A phenylalanine on a strand, surrounded by isoleucines and other aromatic rings, marks this site on a Clostridioides metallo-beta-lactamase.

Target sequence: MLSSVKVKNIIQANYKKDSKQYDEYIDSLKKADIEPVLLKDNMNIVINSAEINIHPASKSKYESSNDYSIITNISYGAYKFLFAGDAEEERLSEFINGNTLKYDFVKMPHHGRYDKLTETFLESISPQYAVITCSEKKEPEEGVLKILERLNIKTFLTSNGEVVINSDGKTLSVNQ

Starting 64-residue minibinder: MKIKPTDEVIILVQGGDKAEAVEEAIRRFEEGKVSDVEEIDDPVMVLNLPKMLKKKTKTFRFRN

Predicted structure:
């Protein structure tokens, strides 16, 4: 499937795995003439007044593979969007300790799995909206949903359908 | 590495063993269905820089 379309750049977490699945992934990229970049340093992209900041995990080793997660933010006009990947305790702690920004929107980490830092993370970023990428097999945990409700964060689950956000930098709409 | 405004970027947030999600992202590019920013299967994030360059309204799309 990768052989018919040029995908110019794949940026991956600075993480390699000794597994058949990883080898097959690498082989697929080679067939598509793609060399993935393991992200080692912060990357900044500015395009048509949108600013994208792509942050790798800062440590060389984590107990959980989920904590290698790249965390990305996008600023556009009046709005800031945070994408937290699958970050768990160690990565969330790194993010919280370094964070100086507030956000309007967050894609919740780890399909809505509970972490002891979940509430502290949400308080740090204070968003109005959250999306949880989840399904029947990857359901968000009740403890996370209760925190989101208590903090008055309007939450959308992709298990209920595709979530679409539109913004021209001055207004923002969320539809499902 | 240098990213150009005409590049399409796929970010593998956790790691490189997400072949199925990457293949779906590429298929959606082939079909012209990719929004400005898209996150599919947990987690692969797509930045469609050419589309973001052309349009004032940015569309973020999320699916399982």

Every structure and outcome here comes from a model's prediction, not from an experiment. Each candidate makes substitutions in the reference, the best binder so far, and they carry forward only if predicted binding improves. Residues belong to the binder unless assigned to the target.

## Candidate 1

Problem: Do aspartate in place of Glu23 and lysine in place of Asp42 compromise binding?

Solution: No, predicted binding is intact. Both original residues only graze the target. Helix residue Asp23 makes no lasting contact, and loop residue Lys42 approaches the like-charged target Lys138 without evident net cost.

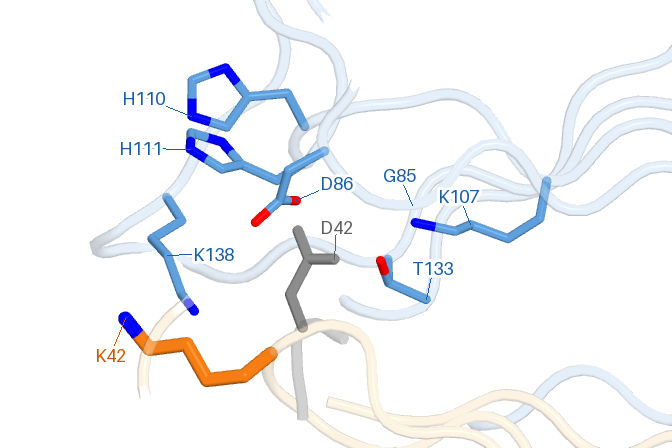
Lysine (orange) in place of Asp42 (gray), with target residues, including Asp86 and Lys138, in blue. In every panel, a dashed line is a polar contact in that particular model; the text goes by what most predictions agree on, which may be fewer bonds.

## Candidate 2

Problem: Do leucine in place of Asp7 and tyrosine in place of Phe62 make a weaker binder?

Solution: Yes, it is predicted to be weaker. Loop position 7 loses its hydrogen bond to target Asn9, and strand position 62 stops packing against target Val163. The hydroxyl may suit this largely nonpolar pocket poorly, but either substitution could be responsible.

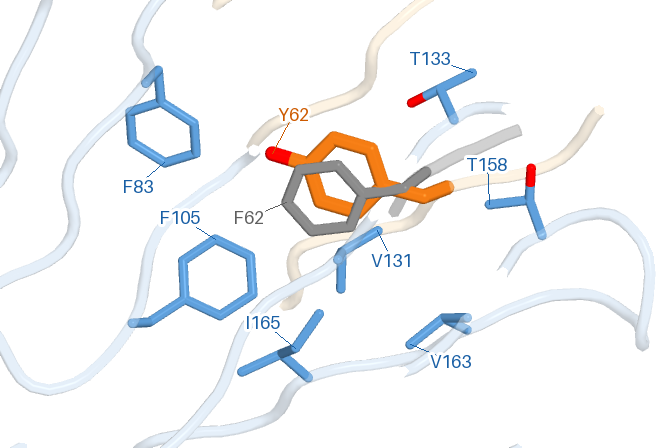
Tyrosine in place of Phe62, with target Phe83, Phe105 and Val163.

## Candidate 3

Problem: With tyrosine in place of Val9 and arginine in place of Gln14, does the candidate outperform the reference?

Solution: No, they are predicted to bind alike. Loop position 9 trades target Ile11 for target Val7. Arg14 keeps a hydrogen bond to target Asn66 and adds a salt bridge to target Asp86, without net benefit.

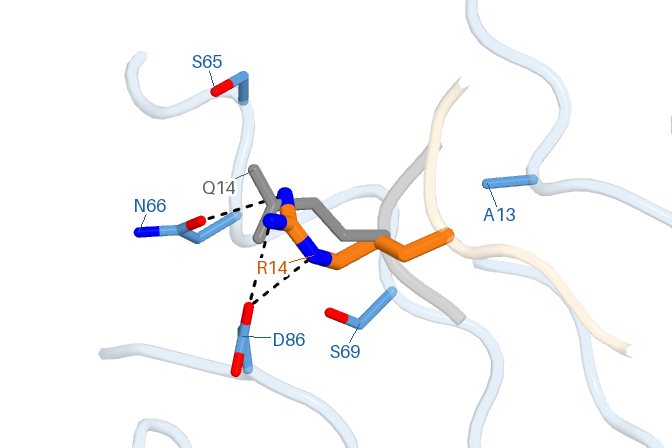
Arginine in place of Gln14, with target Asn66, Ser69 and Asp86.

## Candidate 4

Problem: Would valine in place of Ile26 and tyrosine in place of Leu49 leave binding unaffected?

Solution: Yes, essentially, in the model. These helix positions let go of target Leu2 and Ile45 respectively but still rest against target Val7 and Ile47, which may suffice.

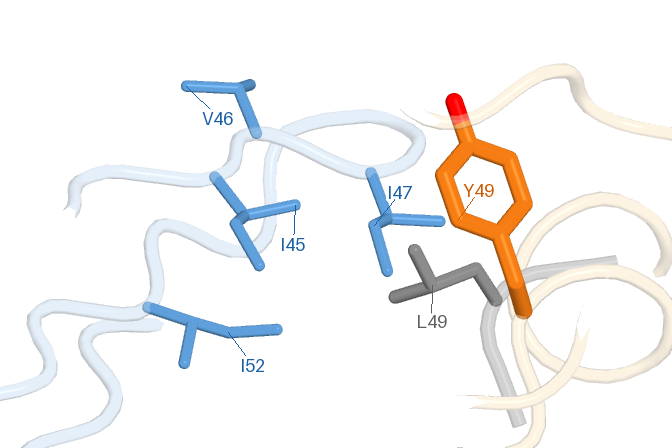
Tyrosine in place of Leu49, with target Ile45 and Ile47.

## Candidate 5

Problem: Does valine in place of Phe29 compromise binding?

Solution: No, it strengthens predicted binding, and this candidate becomes the reference. Phe29, on the first helix, has no stable target contact, whereas Val29 meets target Val7. The smaller side chain may let the helix settle against that nonpolar strand residue. Nearby, Ile11 also reaches target Val7, while Ile10 gives up its backbone pairing.

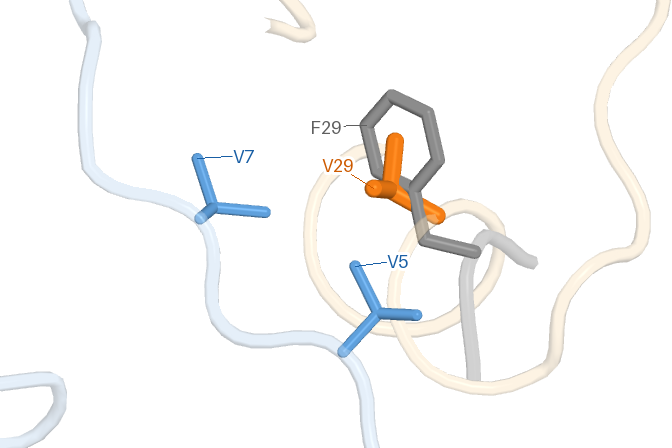
Valine in place of Phe29, with target Val5 and Val7.

## Candidate 6

Problem: Does lysine in place of Arg61 make a weaker binder?

Solution: No, computed binding is about the same. This strand position loses its salt bridge to target Glu162 but lies against target Glu162 and Val164, so the bridge appears dispensable.

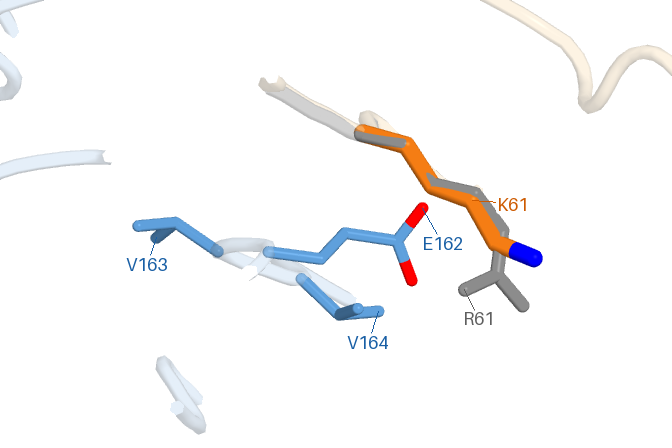
Lysine in place of Arg61, with target Glu162 and Val164.

## Candidate 7

Problem: Does a candidate with arginine in place of Leu12, phenylalanine in place of Glu23, glycine in place of Glu39 and glutamine in place of Phe62 outperform the reference?

Solution: No, its predicted binding is far worse. In the reference, Leu12 touches target Ile11 and Ile54, Glu23 hydrogen-bonds to target Ser28, Glu39 pairs with target Lys107, and Phe62 fills the pocket at target Phe83. The candidate cannot be placed reliably, so its contacts are unknown. Polar side chains at two hydrophobic positions are a plausible cause.

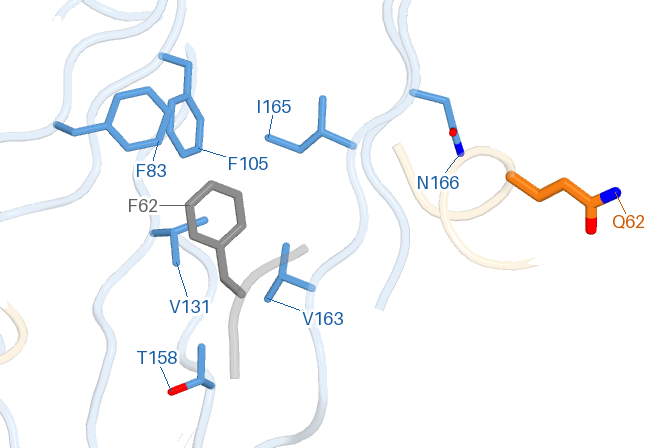
Glutamine in place of Phe62, overlaid on the reference pose, with target Phe83 and Phe105.

## Candidate 8

Problem: Would glutamine in place of Thr57 and phenylalanine in place of Lys58 leave binding unaffected?

Solution: Yes, little change is predicted. Loop residue Gln57 leans on target Asp168. Phe58 adds target Ala50 while retaining contact with target Tyr76 and backbone pairing with target Ser167, which needs no particular side chain.

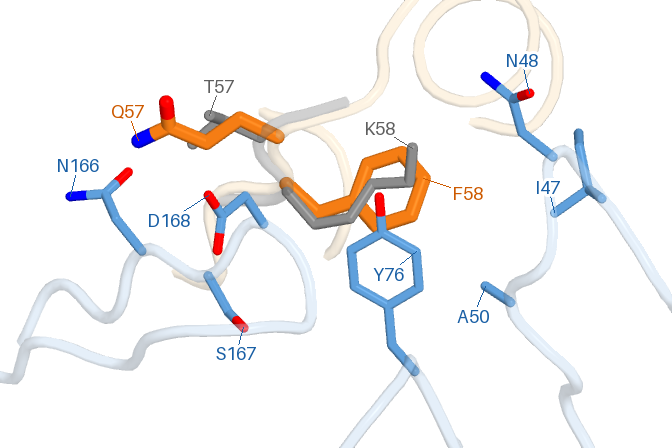
Glutamine and phenylalanine in place of Thr57 and Lys58, with target Ala50, Tyr76 and Asp168.

## Candidate 9

Problem: Do lysine in place of Pro5 and phenylalanine in place of Leu47 compromise binding?

Solution: No, modelled binding holds. Lys5 hydrogen-bonds to the backbone of target Val46, and strand residue Phe47 keeps target Ile52 while reaching target Ile74. Losses of packing by Val37 and Met45 may offset these gains.

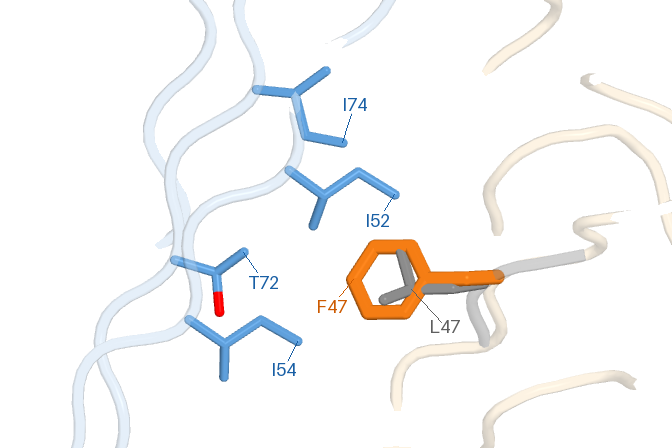
Phenylalanine in place of Leu47, with target Ile52 and Ile74.

## Candidate 10

Problem: Do serine in place of Lys2, valine in place of Glu39, isoleucine in place of Leu47 and arginine in place of Lys58 weaken the binder?

Solution: No, predicted binding barely moves. Strand position 39 exchanges its salt bridge with target Lys107 for possibly compensating packing against target Phe83. Ser2 stays unengaged, Ile47 keeps target Ile52, and Arg58 adds a hydrogen bond to the backbone of target Asn48.

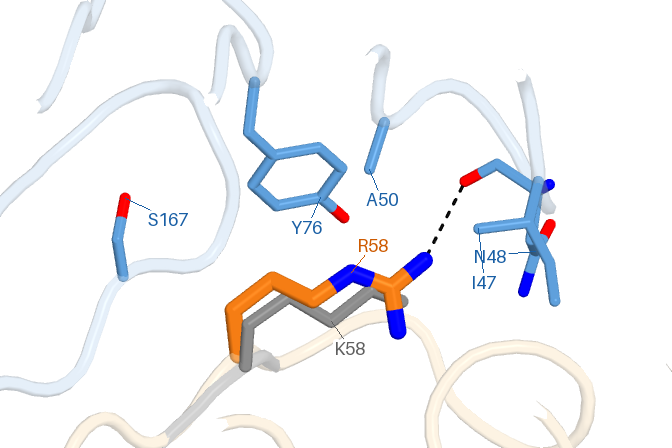
Arginine in place of Lys58, with target Asn48 and Tyr76.

## Candidate 11

Problem: With histidine in place of Met52 and arginine in place of Lys58, does the candidate outperform the reference?

Solution: No, they perform alike in the model. Arg58 preserves the lysine's contacts, while helix position 52 loses target Ile47 and Ile52. The contacts do not explain why this loss is tolerated.

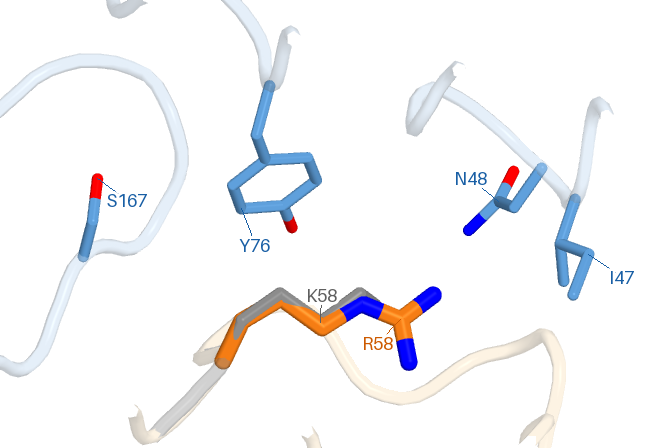
Arginine in place of Lys58, with target Tyr76 and Ser167.

## Candidate 12

Problem: Would tyrosine in place of both Ile11 and Ile26, methionine in place of Phe60 and valine in place of Arg61 leave binding unaffected?

Solution: No, predicted binding drops. Tyr11 keeps the old contacts and Tyr26 gains some, but strand residue Met60 loses packing against target Phe83 and Ile165, and Val61 cannot bridge to target Glu162. Since that bridge seems dispensable, the missing ring is a reasonable but unproven suspect.

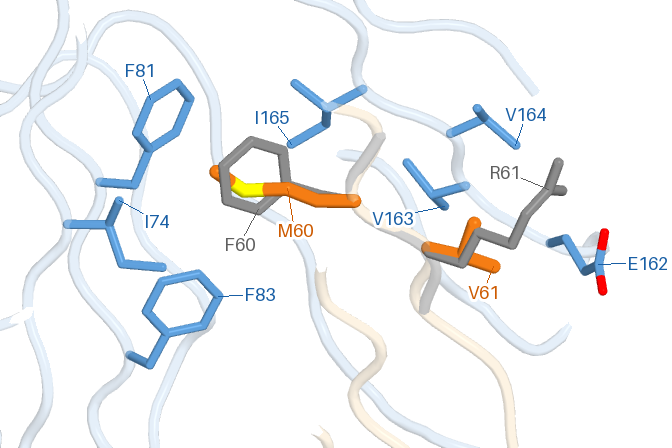
Methionine and valine in place of Phe60 and Arg61, with target Phe83, Glu162 and Ile165.

## Candidate 13

Problem: Do arginine in place of Ile11 and threonine in place of Lys58 compromise binding?

Solution: Yes, computed binding is compromised. Thr58 keeps the lysine's contacts. Arg11 moves to target Ile70, abandoning packing with target Val7 and Ile10 and backbone pairing with target Asn9 and Ile11. A charge probably suits this nonpolar strand poorly.

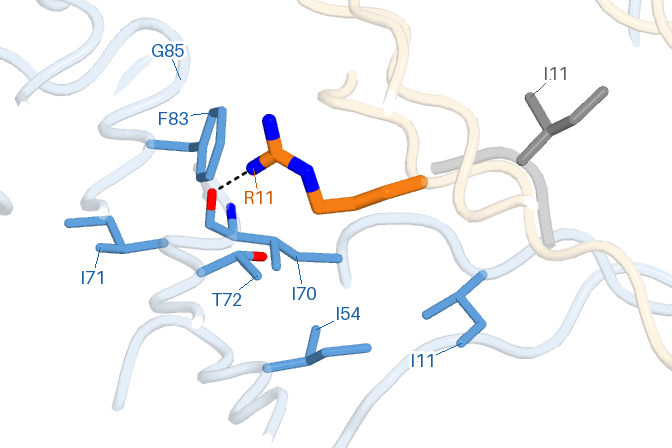
Arginine in place of Ile11, with the reference overlaid on the candidate's pose, near target Ile54 and Ile70.

## Candidate 14

Problem: Do leucine in place of Met1, histidine in place of Glu8, methionine in place of Leu49 and tryptophan in place of Phe60 make a weaker binder?

Solution: Yes, weaker by prediction. Leu1 and His8 gain packing, and Met49 keeps the old partners. Trp60 shifts from target Ile74 to target Tyr76, while Val37 loses target Phe83. The larger ring may crowd its pocket, though its effect is not isolated.

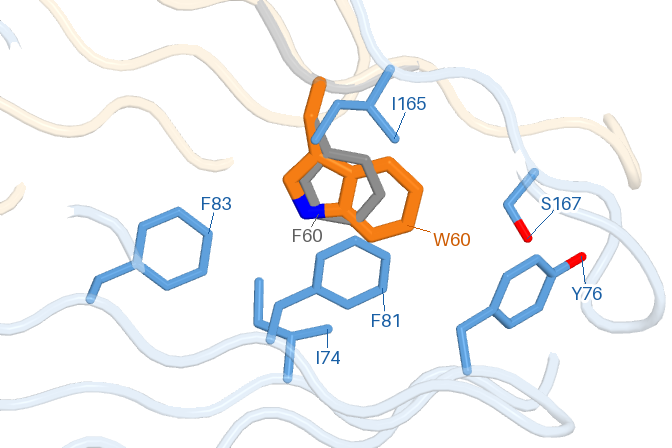
Tryptophan in place of Phe60, with target Ile74, Tyr76 and Phe83.

## Candidate 15

Problem: With tryptophan in place of Ile3 and alanine in place of Asp17, does the candidate outperform the reference?

Solution: Yes, it is predicted to bind better and becomes the reference. Trp3 touches target Met43 as isoleucine does, and Ala17 gives up a salt bridge to target Lys17. Neither loop change obviously explains the gain, though new packing nearby, such as Val13 against target Ile10, may contribute.

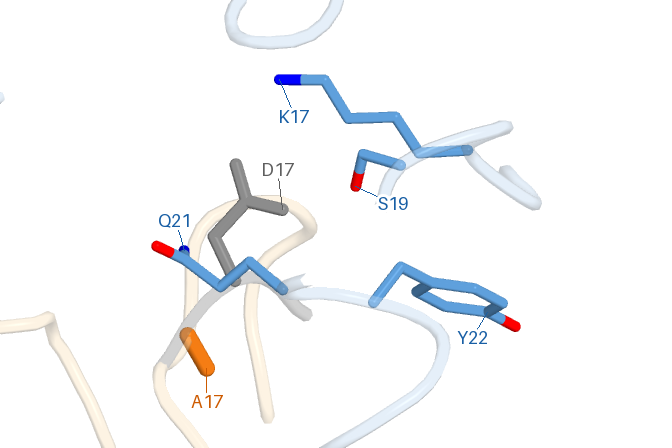
Alanine in place of Asp17, with target Lys17 and Gln21.

## Candidate 16

Problem: Would isoleucine in place of Trp3 and proline in place of Gly15 leave binding unaffected?

Solution: Yes, expected binding is essentially unaffected. Ile3 retains target Met43. Where glycine only brushes target Ala13, loop residue Pro15 nestles among target Ala13, Tyr15, Tyr68 and their neighbours, yet the pair brings no net gain.

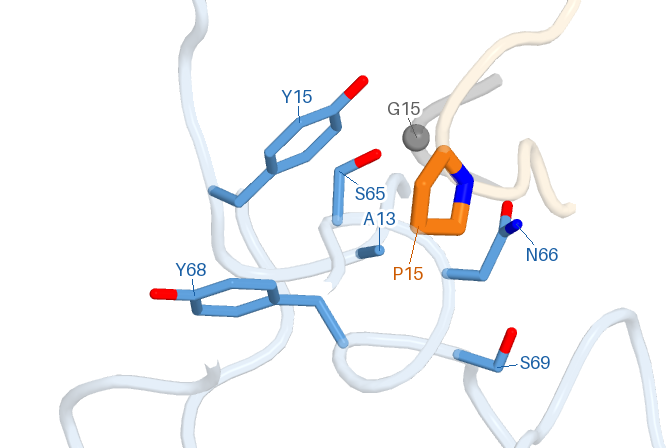
Proline in place of Gly15, with target Ala13, Tyr15 and Tyr68.

## Candidate 17

Problem: Do isoleucine in place of Trp3, proline in place of Gly15, lysine in place of Pro43 and serine in place of Lys55 compromise binding?

Solution: No, they strengthen predicted binding, and all four carry forward. The first two are neutral as a pair, which points to the other loop substitutions. Lys43 replaces proline's packing against target Gly85 and Asp86 with a salt bridge to that aspartate, while Ser55 only skims target Tyr76. Charge pairing is the likelier contributor.

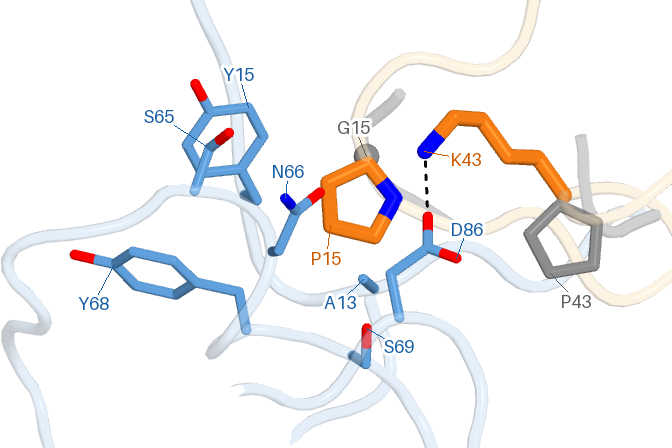
Proline and lysine in place of Gly15 and Pro43, with target Tyr15, Tyr68 and Asp86.

## Candidate 18

Problem: Do valine in place of Glu39 and serine in place of Asp41 make a weaker binder?

Solution: No, modelled binding is about the same. Val39 again trades target Lys107 for target Phe83, and Ser41 loses only a glancing contact. Asp42 takes over the salt bridge to target Lys107, perhaps cushioning the change.

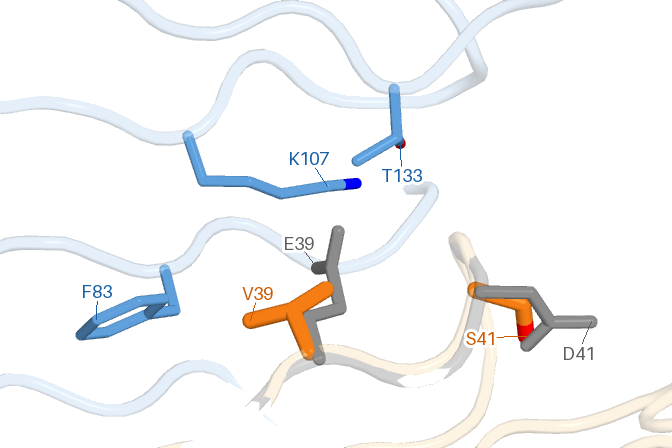
Valine and serine in place of Glu39 and Asp41, with target Phe83, Lys107 and Thr133.

## What the predictions favor

Candidate 17 is the best overall, with far better predicted binding than the start. It carries Pro15, Ala17, Val29, Lys43 and Ser55.

Final sequence: MKIKPTDEVIILVQPGAKAEAVEEAIRRVEEGKVSDVEEIDDKVMVLNLPKMLKSKTKTFRFRN

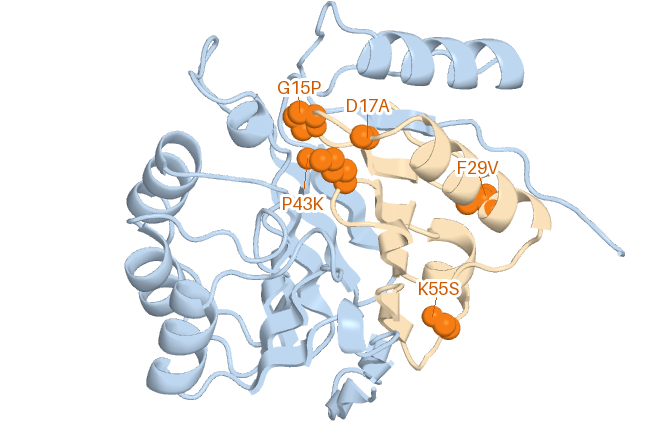
The final complex, with the target pale blue, the binder pale orange and side chains that differ from the start as orange spheres.

The predictions favor a binder that pairs backbones with two target strands, through Ile11 and Val13 on one side and positions 58, 60 and 62 on the other. They favor phenylalanines at 60 and 62 around target Phe83, uncharged, hydrophobic side chains at 11 and 12, a compact valine at 29 against target Val7, and probably a positive charge at 43 beside target Asp86. Positions 39, 47 and 58 tolerate variety. Arginine at 11 or 12, polar groups at 62, and methionine or tryptophan at 60 appear best avoided, although each is tested only alongside other substitutions.